# Design review: a minibinder for the Swt1-like HEPN domain-containing protein

The target is the Swt1-like HEPN domain-containing protein from Bacillaceae.

Target sequence: MIVTEKNADLELMKNAYGLLYEIENSLRSYIHRKMEDYYGIHWYEVAPRKEYNRPPSRTFDSLNFSDYSSYFAIYPKAFKKIPRKFLTLLHQLYPIRNKIAHNHLLTHKEFGLLEENVAFLVNFMQSNL

Starting binder sequence: MTEDVREAVELLAEAYRKVFSGEAEPDELLALMDELSERLPSDEAFQEAKMRGFQRMLELEAQ

Computed backbone of the complex, before any changes:
């Protein structure tokens, strides 16, 4: 049985989906912890929107990658000492995330970037809880 | 990238900069986000504007 180019492409994309799953869940957990630490147990309803007394229209767990990424700019006080490198590497993932979400094959360069950035970001978030 | 998204990116980049530097509280940025969410033609366009606006802010501060 001869392994085809399609089998290699499938394995690459399976790994890419796994990495995307890992980073999105790590972001969700990290943001939850940091926001709760700074704004308290009801942080999702009260953090800077307190003056408007409006509940959020979506649950925190239902937010998209871009929404989670925006937290670092919206609530910088909760994420003090986030290095610029973290933010840069995080934002480099967005076009790659879009290719994965549209079931487009990543280039080897794009996959390498995904793998390296996810490893750095997840390690940072785990080390700085 | 459409002209609507391009304009949104520049507005968001400045609003992000103000909040990130401590010049402004998040309220103004959140109000701008609410406005852009309604003005842009799709949720995908709004998500793109948010991500590219923050990236744009980071690029400007690197100079």
């Amino acid at each position: 049985m001869i392994v085809t180019e399609k089998n290699a492409d499938l394995e690459l994309m399976k790994n890419a989906y796994g990495l995307l799953y890992e980073i999105e869940n790590s972001l969700r957990s990290y943001i939850h912890r940091k926001m709760e630490d700074y704004y308290g147990i009801h942080w999702y309803e009260v953090a800077p929107r307190k003056e408007y007394n409006r509940p959020p229209s979506r649950t925190f767990d239902s937010l998209n990658f871009s929404d989670y990424s925006s937290y670092f700019a919206i609530y910088p006080k909760a994420f003090k000492k986030i290095p610029r490198k973290f933010l840069t590497l995080l934002h480099q993932l967005y076009p790659i995330r879009n290719k994965i979400a549209h079931n487009h094959l990543l280039t080897h360069k794009e996959f390498g970037l995904l793998e390296e950035n996810v490893a750095f970001l997840v390690n940072f978030m785990q080390s700085n809880l | 990238m459409t002209e609507d998204v391009r304009e949104a990116v520049e507005l968001l980049a400045e609003a992000y900069r103000k909040v990130f530097s401590g010049e402004a509280e998040p309220d103004e940025l959140l109000a701008l986000m609410d406005e852009l969410s309604e003005r842009l033609p799709s949720d995908e366009a709004f998500q793109e504007a948010k991500m590219r606006g923050f990236q744009r802010m980071l690029e400007l501060e690197a100079q």

All structures and outcomes here come from computation, not from experiment.

## 1. Lys50 to Gln

With Lys50 to Gln in binder helix 3, predicted binding is weaker than for the starting design, which remains the reference. Lys50 forms a salt bridge with target Asp67 that neutral Gln cannot make. The variant has no reliable pose, suggesting that the charge helps position the binder.

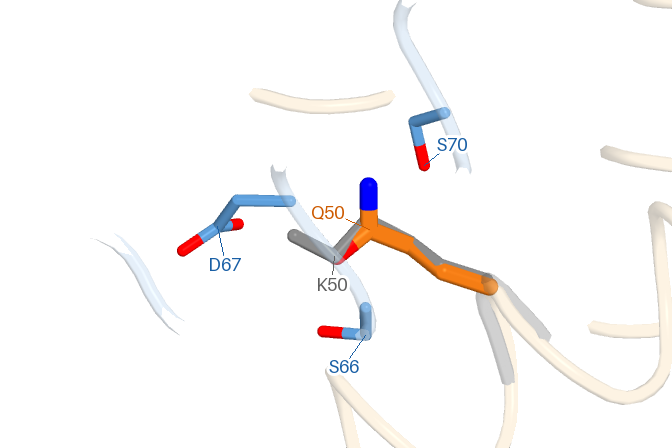
Lys50 to Gln, overlaid on the earlier pose, with the old side chain gray, the new one orange, and target Ser66, Asp67 and Ser70 blue. These views use one predicted model apiece and draw its polar contacts as dashes; the text counts only contacts that most of the models share.

## 2. Phe46 to Lys and Lys50 to Gln

Changing Phe46 to Lys and Lys50 to Gln is predicted to destabilize binding. Binder Phe46, a turn away from Lys50, has no consistent target contact. The variant cannot be placed confidently, so a nearby Lys apparently does not replace the bridge to target Asp67.

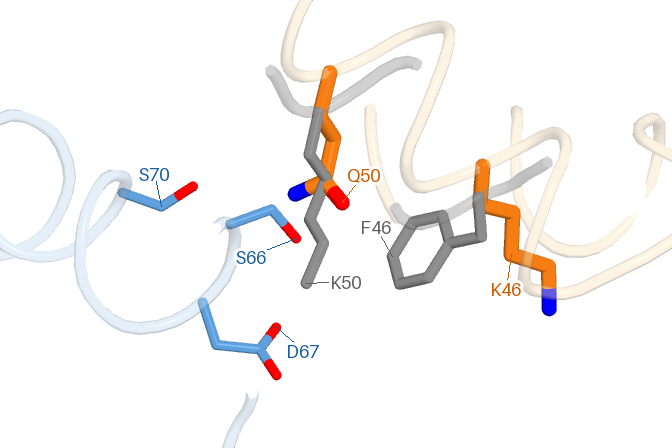
Phe46 to Lys and Lys50 to Gln, with target Ser66, Asp67 and Ser70.

## 3. Ala62 to Glu

By the model's reckoning, the Ala62 to Glu variant binds about as well as the reference, which is kept. At the end of binder helix 3, Ala62 only grazes target Arg84. Glu could pair with that charge but forms no lasting contact.

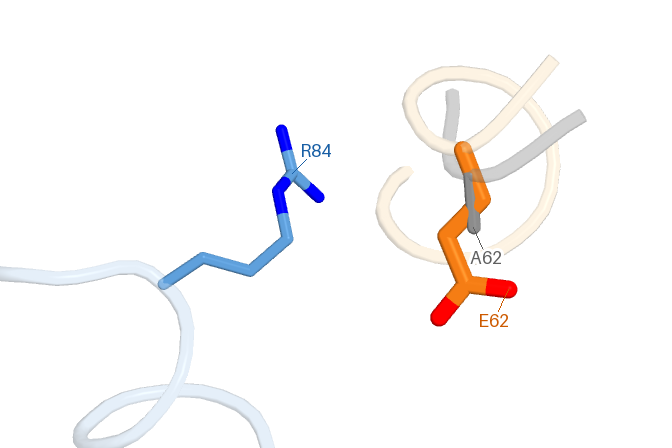
Ala62 to Glu, with target Arg84.

## 4. Lys50 to His, Met51 to Phe and Leu60 to Glu

Carrying Lys50 to His, Met51 to Phe and Leu60 to Glu in binder helix 3, the modelled complex appears less stable, and its pose is uncertain. In the reference, Met51 nestles among target Phe65, Ser66, Ser69, His91 and Tyr94, while binder Leu60 has no steady partner. Rigid Phe may fit poorly, or losing the bridge to target Asp67 may be enough.

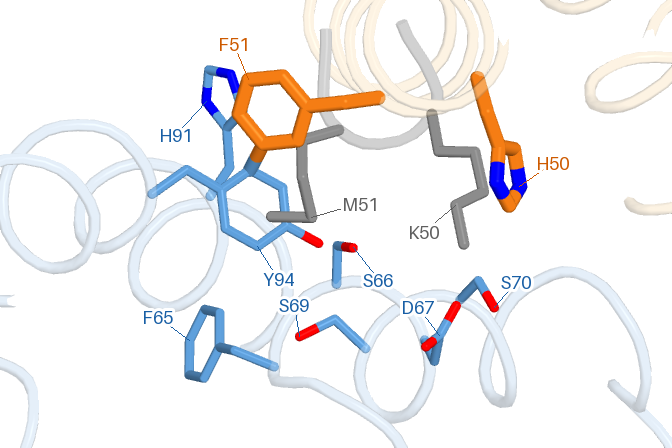
Met51 to Phe and Lys50 to His, with target Ser66, Asp67, His91 and Tyr94.

## 5. Leu29 to Ile and Asp43 to Glu

For Leu29 to Ile with Asp43 to Glu, predicted affinity improves, making this the reference. In binder helix 2, Ile29 keeps the contact with target Ile74. In helix 3, Asp43 only brushes target Asn64, whereas the longer Glu forms a salt bridge with target Arg58.

Binder Phe20 and Pro26 also gain contacts with target Pro76 and Tyr75, respectively, and binder Leu30 trades target Ile74 for Tyr52. Neither replacement can be credited alone.

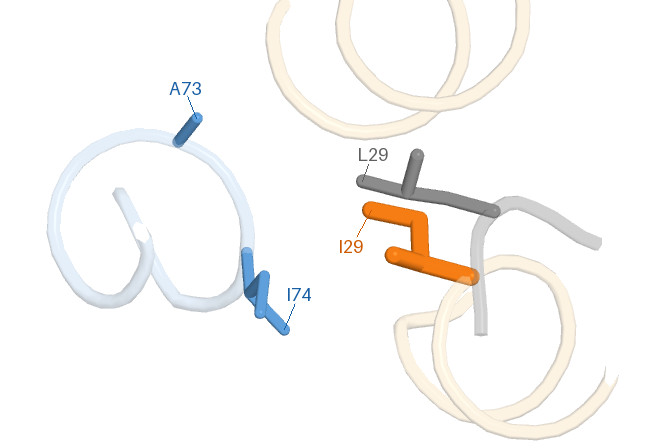
Leu29 to Ile, with target Ala73 and Ile74.

## 6. Met57 to Ala

Met57 to Ala brings a predicted loss of affinity. Met57, in binder helix 3, scarcely reaches target Ala73, yet the variant has no dependable pose. So faint a contact does not explain the result.

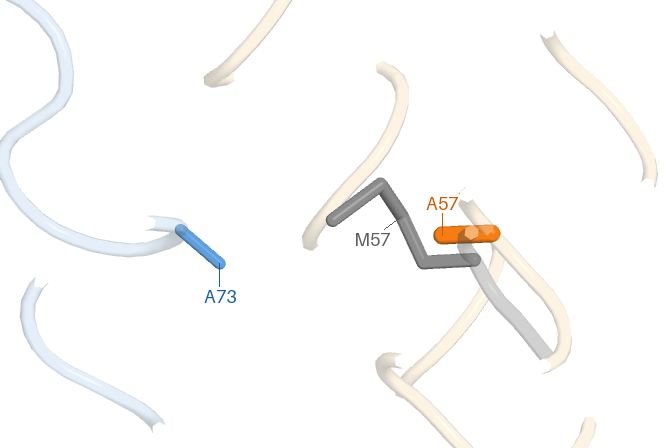
Met57 to Ala, with target Ala73.

## 7. Ala31 to Ile

With Ala31 to Ile in binder helix 2, predicted binding is stronger, and the variant becomes the reference. Ala hardly meets target Tyr52, while the larger Ile rests against it, probably burying more nonpolar surface. Binder Leu30 regains target Ile74, and binder Lys50 adds a hydrogen bond to target Ser66.

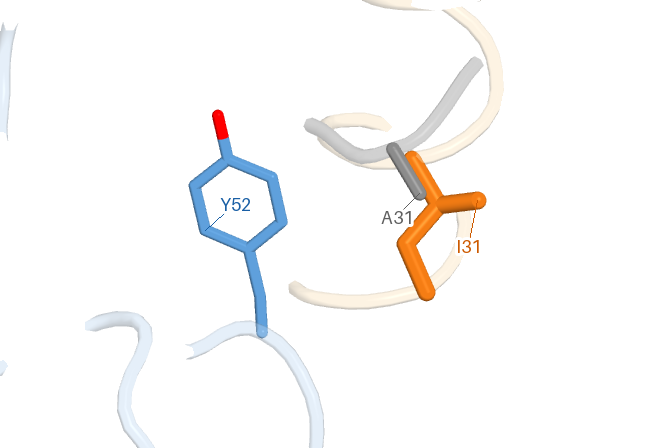
Ala31 to Ile, with target Tyr52.

## 8. Phe20 to Trp, Asp27 to Val and Glu61 to Tyr

Together, Phe20 to Trp, Asp27 to Val and Glu61 to Tyr are predicted to stabilize binding, and all enter the reference. In binder helix 1, Trp20 keeps Phe's contacts with target Pro76 and Leu87, and adds packing against target Ala73 and a hydrogen bond to its backbone.

In helix 2, Val27 still touches target Glu51 and Tyr52. It removes a like charge near Glu51 but gives up Asp's hydrogen bonds to the backbone of target Lys50, Glu51 and Tyr52. In helix 3, Tyr61 loses Glu's marginal contact with target Arg84. This variant cannot separate the contributions.

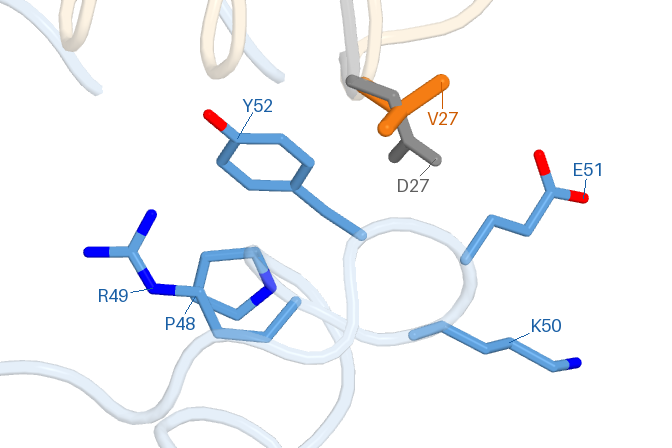
Asp27 to Val, with target Lys50, Glu51 and Tyr52.

## 9. Trp20 to Phe

The model rates the Trp20 to Phe variant a far weaker binder, so Trp stays. No convincing pose emerges. Phe lacks the ring NH that bonds to the backbone of target Ala73, a plausible cause. Earlier designs do dock with Phe20, so the size of the penalty may depend on the accompanying replacements.

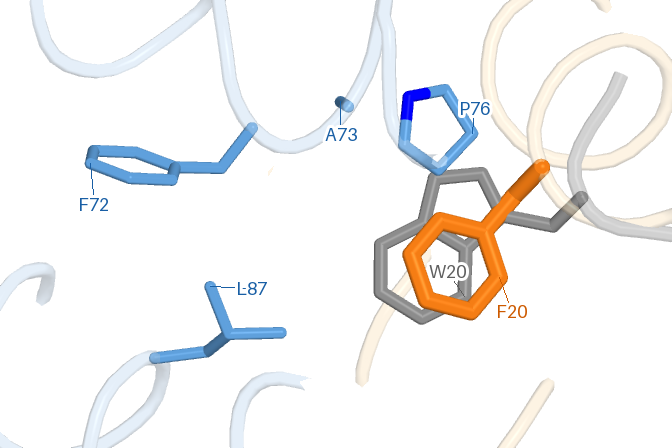
Trp20 to Phe, with target Phe72, Ala73, Pro76 and Leu87.

## 10. Val27 to Asp

Carrying Val27 to Asp, the modelled complex appears more stable and becomes the reference. Asp keeps the packing against target Glu51 and Tyr52 and restores hydrogen bonds to their backbone, which seem to outweigh repulsion from Glu51. Variant 8 therefore probably gains despite its Val.

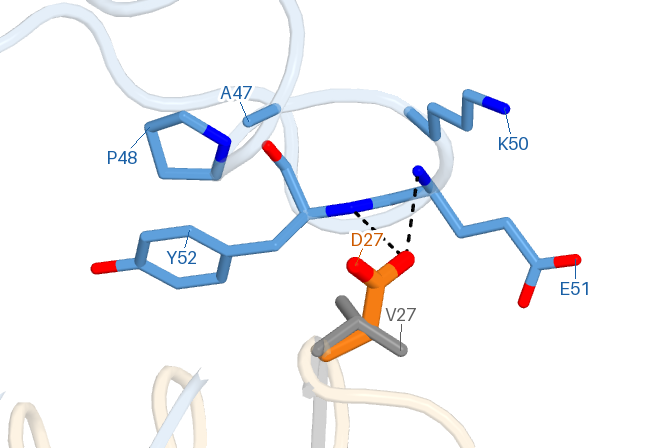
Val27 to Asp, with target Lys50, Glu51 and Tyr52.

## 11. Glu48 to Gln

For Glu48 to Gln, predicted affinity shows no real departure from the reference, which keeps Glu. This position in binder helix 3 goes from skimming target Tyr94 to hydrogen bonding with it through the binder's backbone, without evident benefit.

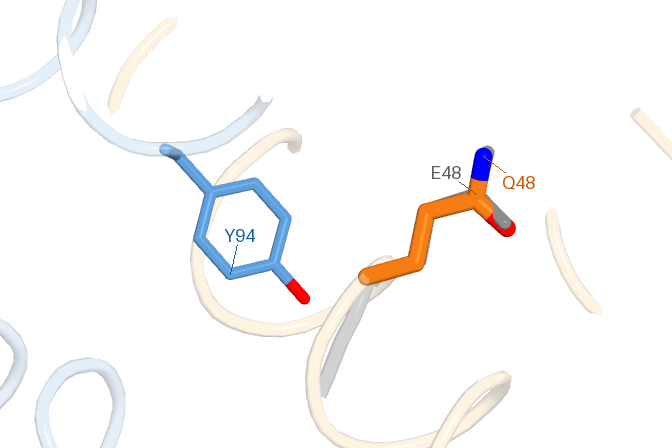
Glu48 to Gln, with target Tyr94.

## 12. Leu30 to Tyr and Gln47 to His

Leu30 to Tyr with Gln47 to His gives a large predicted loss of affinity. In binder helix 2, Leu30 fits among target Pro48, Tyr52 and Ile74; Tyr exchanges Pro48 for Arg49 and hydrogen bonds to target Tyr75. In helix 3, His47 preserves the hydrogen bond to target Ser66.

Despite other new contacts, binder Trp20 loses its bond to target Ala73 and its contact with Pro76. Bulky Tyr may displace the binder, though His47 could share responsibility.

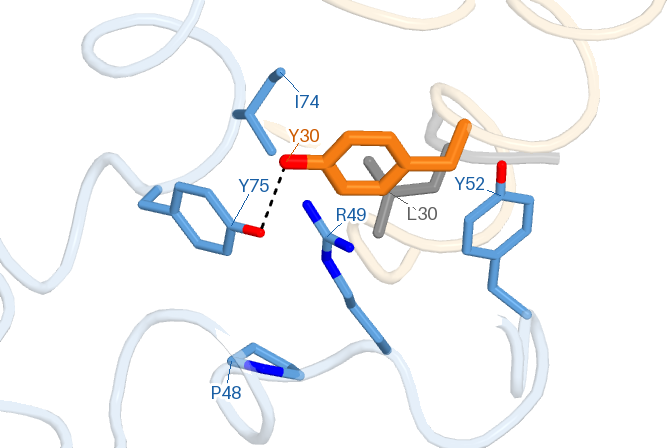
Leu30 to Tyr, with target Pro48, Arg49, Tyr52, Ile74 and Tyr75.

## 13. Leu58 to Gln

With Leu58 to Gln in binder helix 3, predicted binding is weaker than for the reference. Leu lies against target Leu87, whereas polar Gln only grazes Leu87 and His91. This patch seems to prefer a hydrophobic partner.

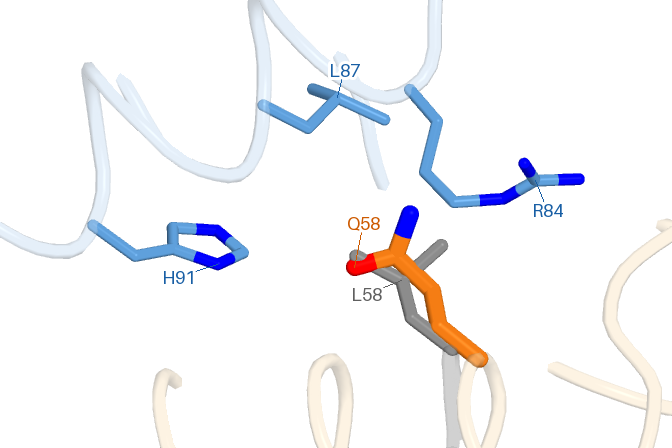
Leu58 to Gln, with target Arg84, Leu87 and His91.

## 14. Asp27 to Asn

Changing binder Asp27 to Asn is predicted to destabilize binding. Asn removes the like charge beside target Glu51, but loses the backbone hydrogen bonds and most contact with Glu51 and Tyr52. A carboxylate is probably the better acceptor for this target loop.

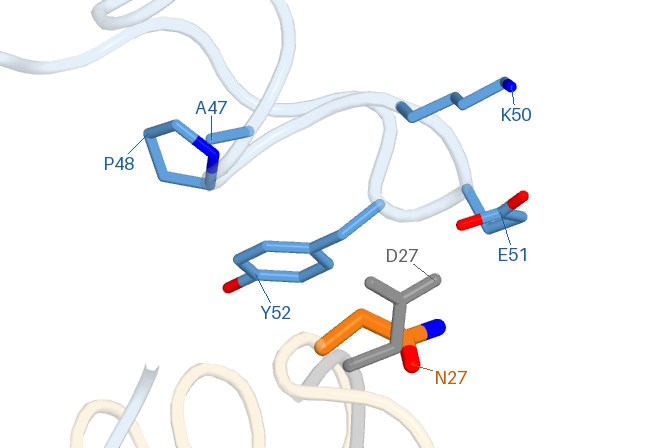
Asp27 to Asn, with target Lys50, Glu51 and Tyr52.

## 15. Phe54 to Tyr

By the model's reckoning, the Phe54 to Tyr variant binds far more weakly than the reference. Either ring, in binder helix 3, contacts target Phe72, Ala73, Leu87 and His91. However, binder Trp20, Met51 and Gln55 lose packing against target Ala73, Ser69 and His91, respectively. Accommodating the hydroxyl may loosen the surrounding interface.

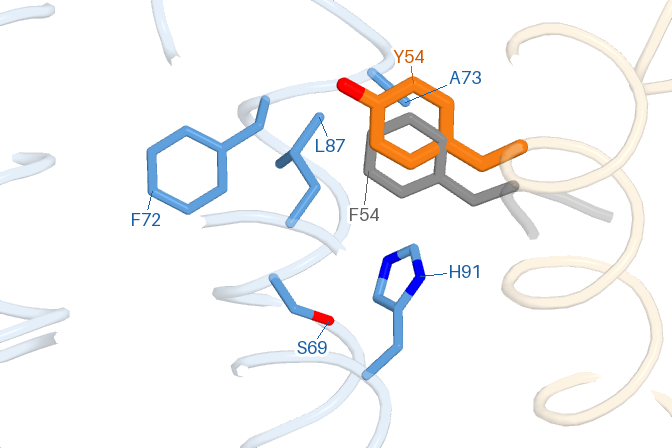
Phe54 to Tyr, with target Phe72, Ala73, Leu87 and His91.

## 16. Asp27 to Leu and Met33 to Leu

Carrying Asp27 to Leu and Met33 to Leu in binder helix 2, the modelled complex appears far less stable than the reference. Leu27 touches target Tyr52 but cannot make Asp's hydrogen bonds. Binder Met33 rests against target Ile74, which Leu hardly reaches. Either loss could contribute.

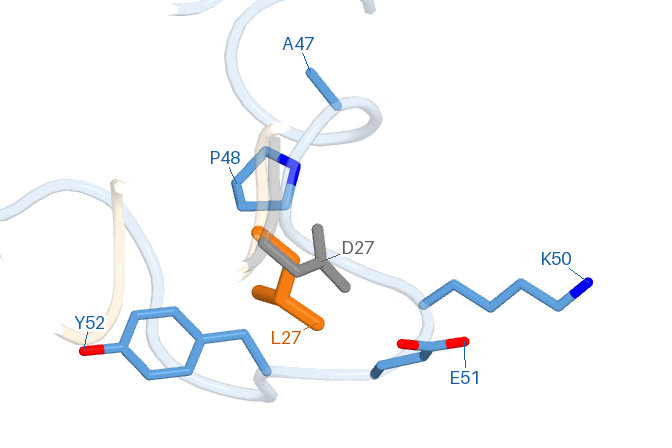
Asp27 to Leu, with target Glu51 and Tyr52.

## 17. Met33 to Trp

For Met33 to Trp, predicted affinity declines sharply from the reference. Trp retains target Ile74 and adds Ser70, but binder Gln47, Met51 and Phe54 lose packing against target Ser66, Ser69 and Phe72, respectively. The large ring may wedge binder helix 3 away.

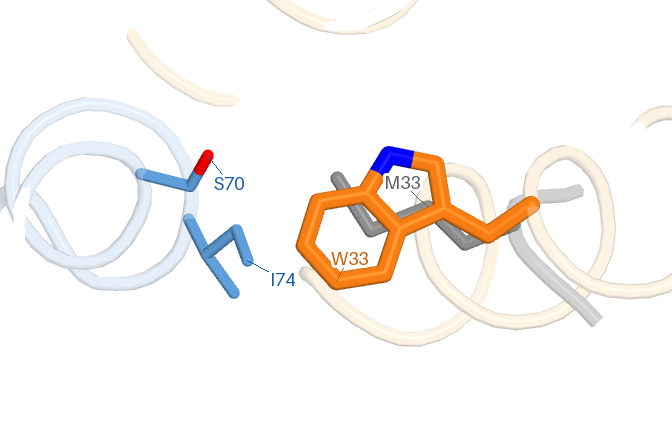
Met33 to Trp, with target Ser70 and Ile74.

## 18. Asp27 to Ile and Met33 to Ile

Asp27 to Ile with Met33 to Ile yields a large predicted loss of affinity. Without a trustworthy pose, explanations are tentative: Ile27 cannot reproduce Asp's bonds to the target backbone, and branched Ile33 may meet target Ile74 less well than flexible Met.

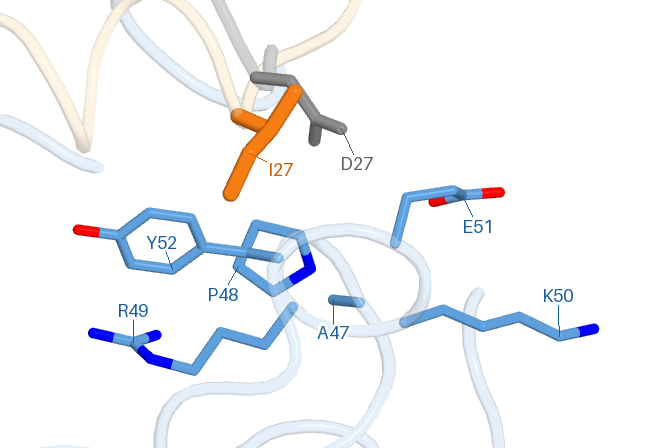
Asp27 to Ile, with target Lys50, Glu51 and Tyr52.

## 19. Pro26 to Glu and Ile31 to Arg

With Pro26 to Glu and Ile31 to Arg in binder helix 2, predicted binding is far weaker than for the reference. Glu26 keeps Pro's contact with target Tyr75 and adds others, including a hydrogen bond to target Tyr39, while binder Glu25 pairs with target Lys77.

However, Arg31 loses Ile's hold on target Tyr52, binder Asp27 lets go of target Glu51, and binder Trp20 loses packing against target Ala73. These losses seem to dominate, though neither replacement is isolated.

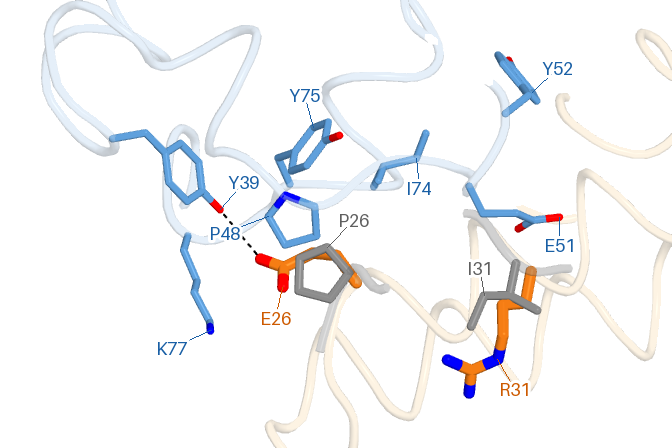
Pro26 to Glu and Ile31 to Arg, with target Tyr39, Glu51, Tyr52 and Tyr75.

## The resulting design and what the target wants

The best design is variant 10, predicted to bind far better than the start. It carries Phe20 to Trp, Leu29 to Ile, Ala31 to Ile, Asp43 to Glu and Glu61 to Tyr, and its interface is confidently modelled.

Final binder sequence: MTEDVREAVELLAEAYRKVWSGEAEPDEILILMDELSERLPSEEAFQEAKMRGFQRMLELYAQ

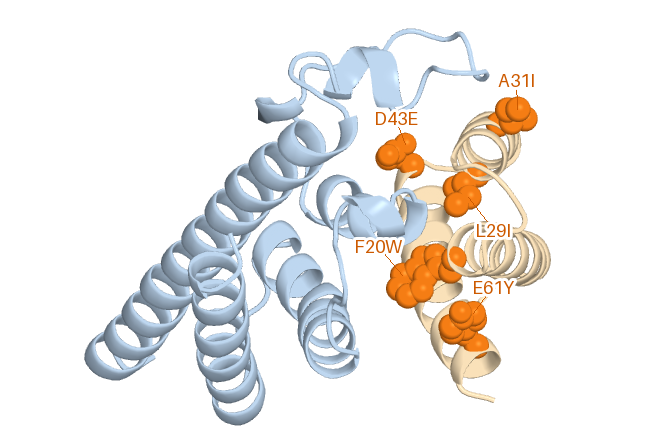
The final complex, with the target pale blue, the binder pale orange, and side chains that differ from the start as orange spheres.

In binder helix 1, the predictions favor Trp20, whose ring both covers target Ala73 and Pro76 and donates a hydrogen bond to the Ala73 backbone. In helix 2, they favor Asp27 for the backbone of target Glu51 and Tyr52, and aliphatic side chains at 29, 30, 31 and 33 for the surface around target Tyr52 and Ile74, notably Ile31 and Met33.

In helix 3, they favor a positive Lys50 opposite target Asp67, with hydrophobic Met51, Phe54 and Leu58 along target Tyr94, His91 and Leu87. Binder Met57 is also preferred to Ala, for unclear reasons. Binder Glu43 and Tyr61 are never tested alone and have no steady contact in the final complex.

The predictions disfavor neutral residues at binder positions 27 and 50, Phe at 20, Trp at 33, Tyr at 54 and Gln at 58. They also argue against adding bulk for a new local contact when it disturbs the packing elsewhere.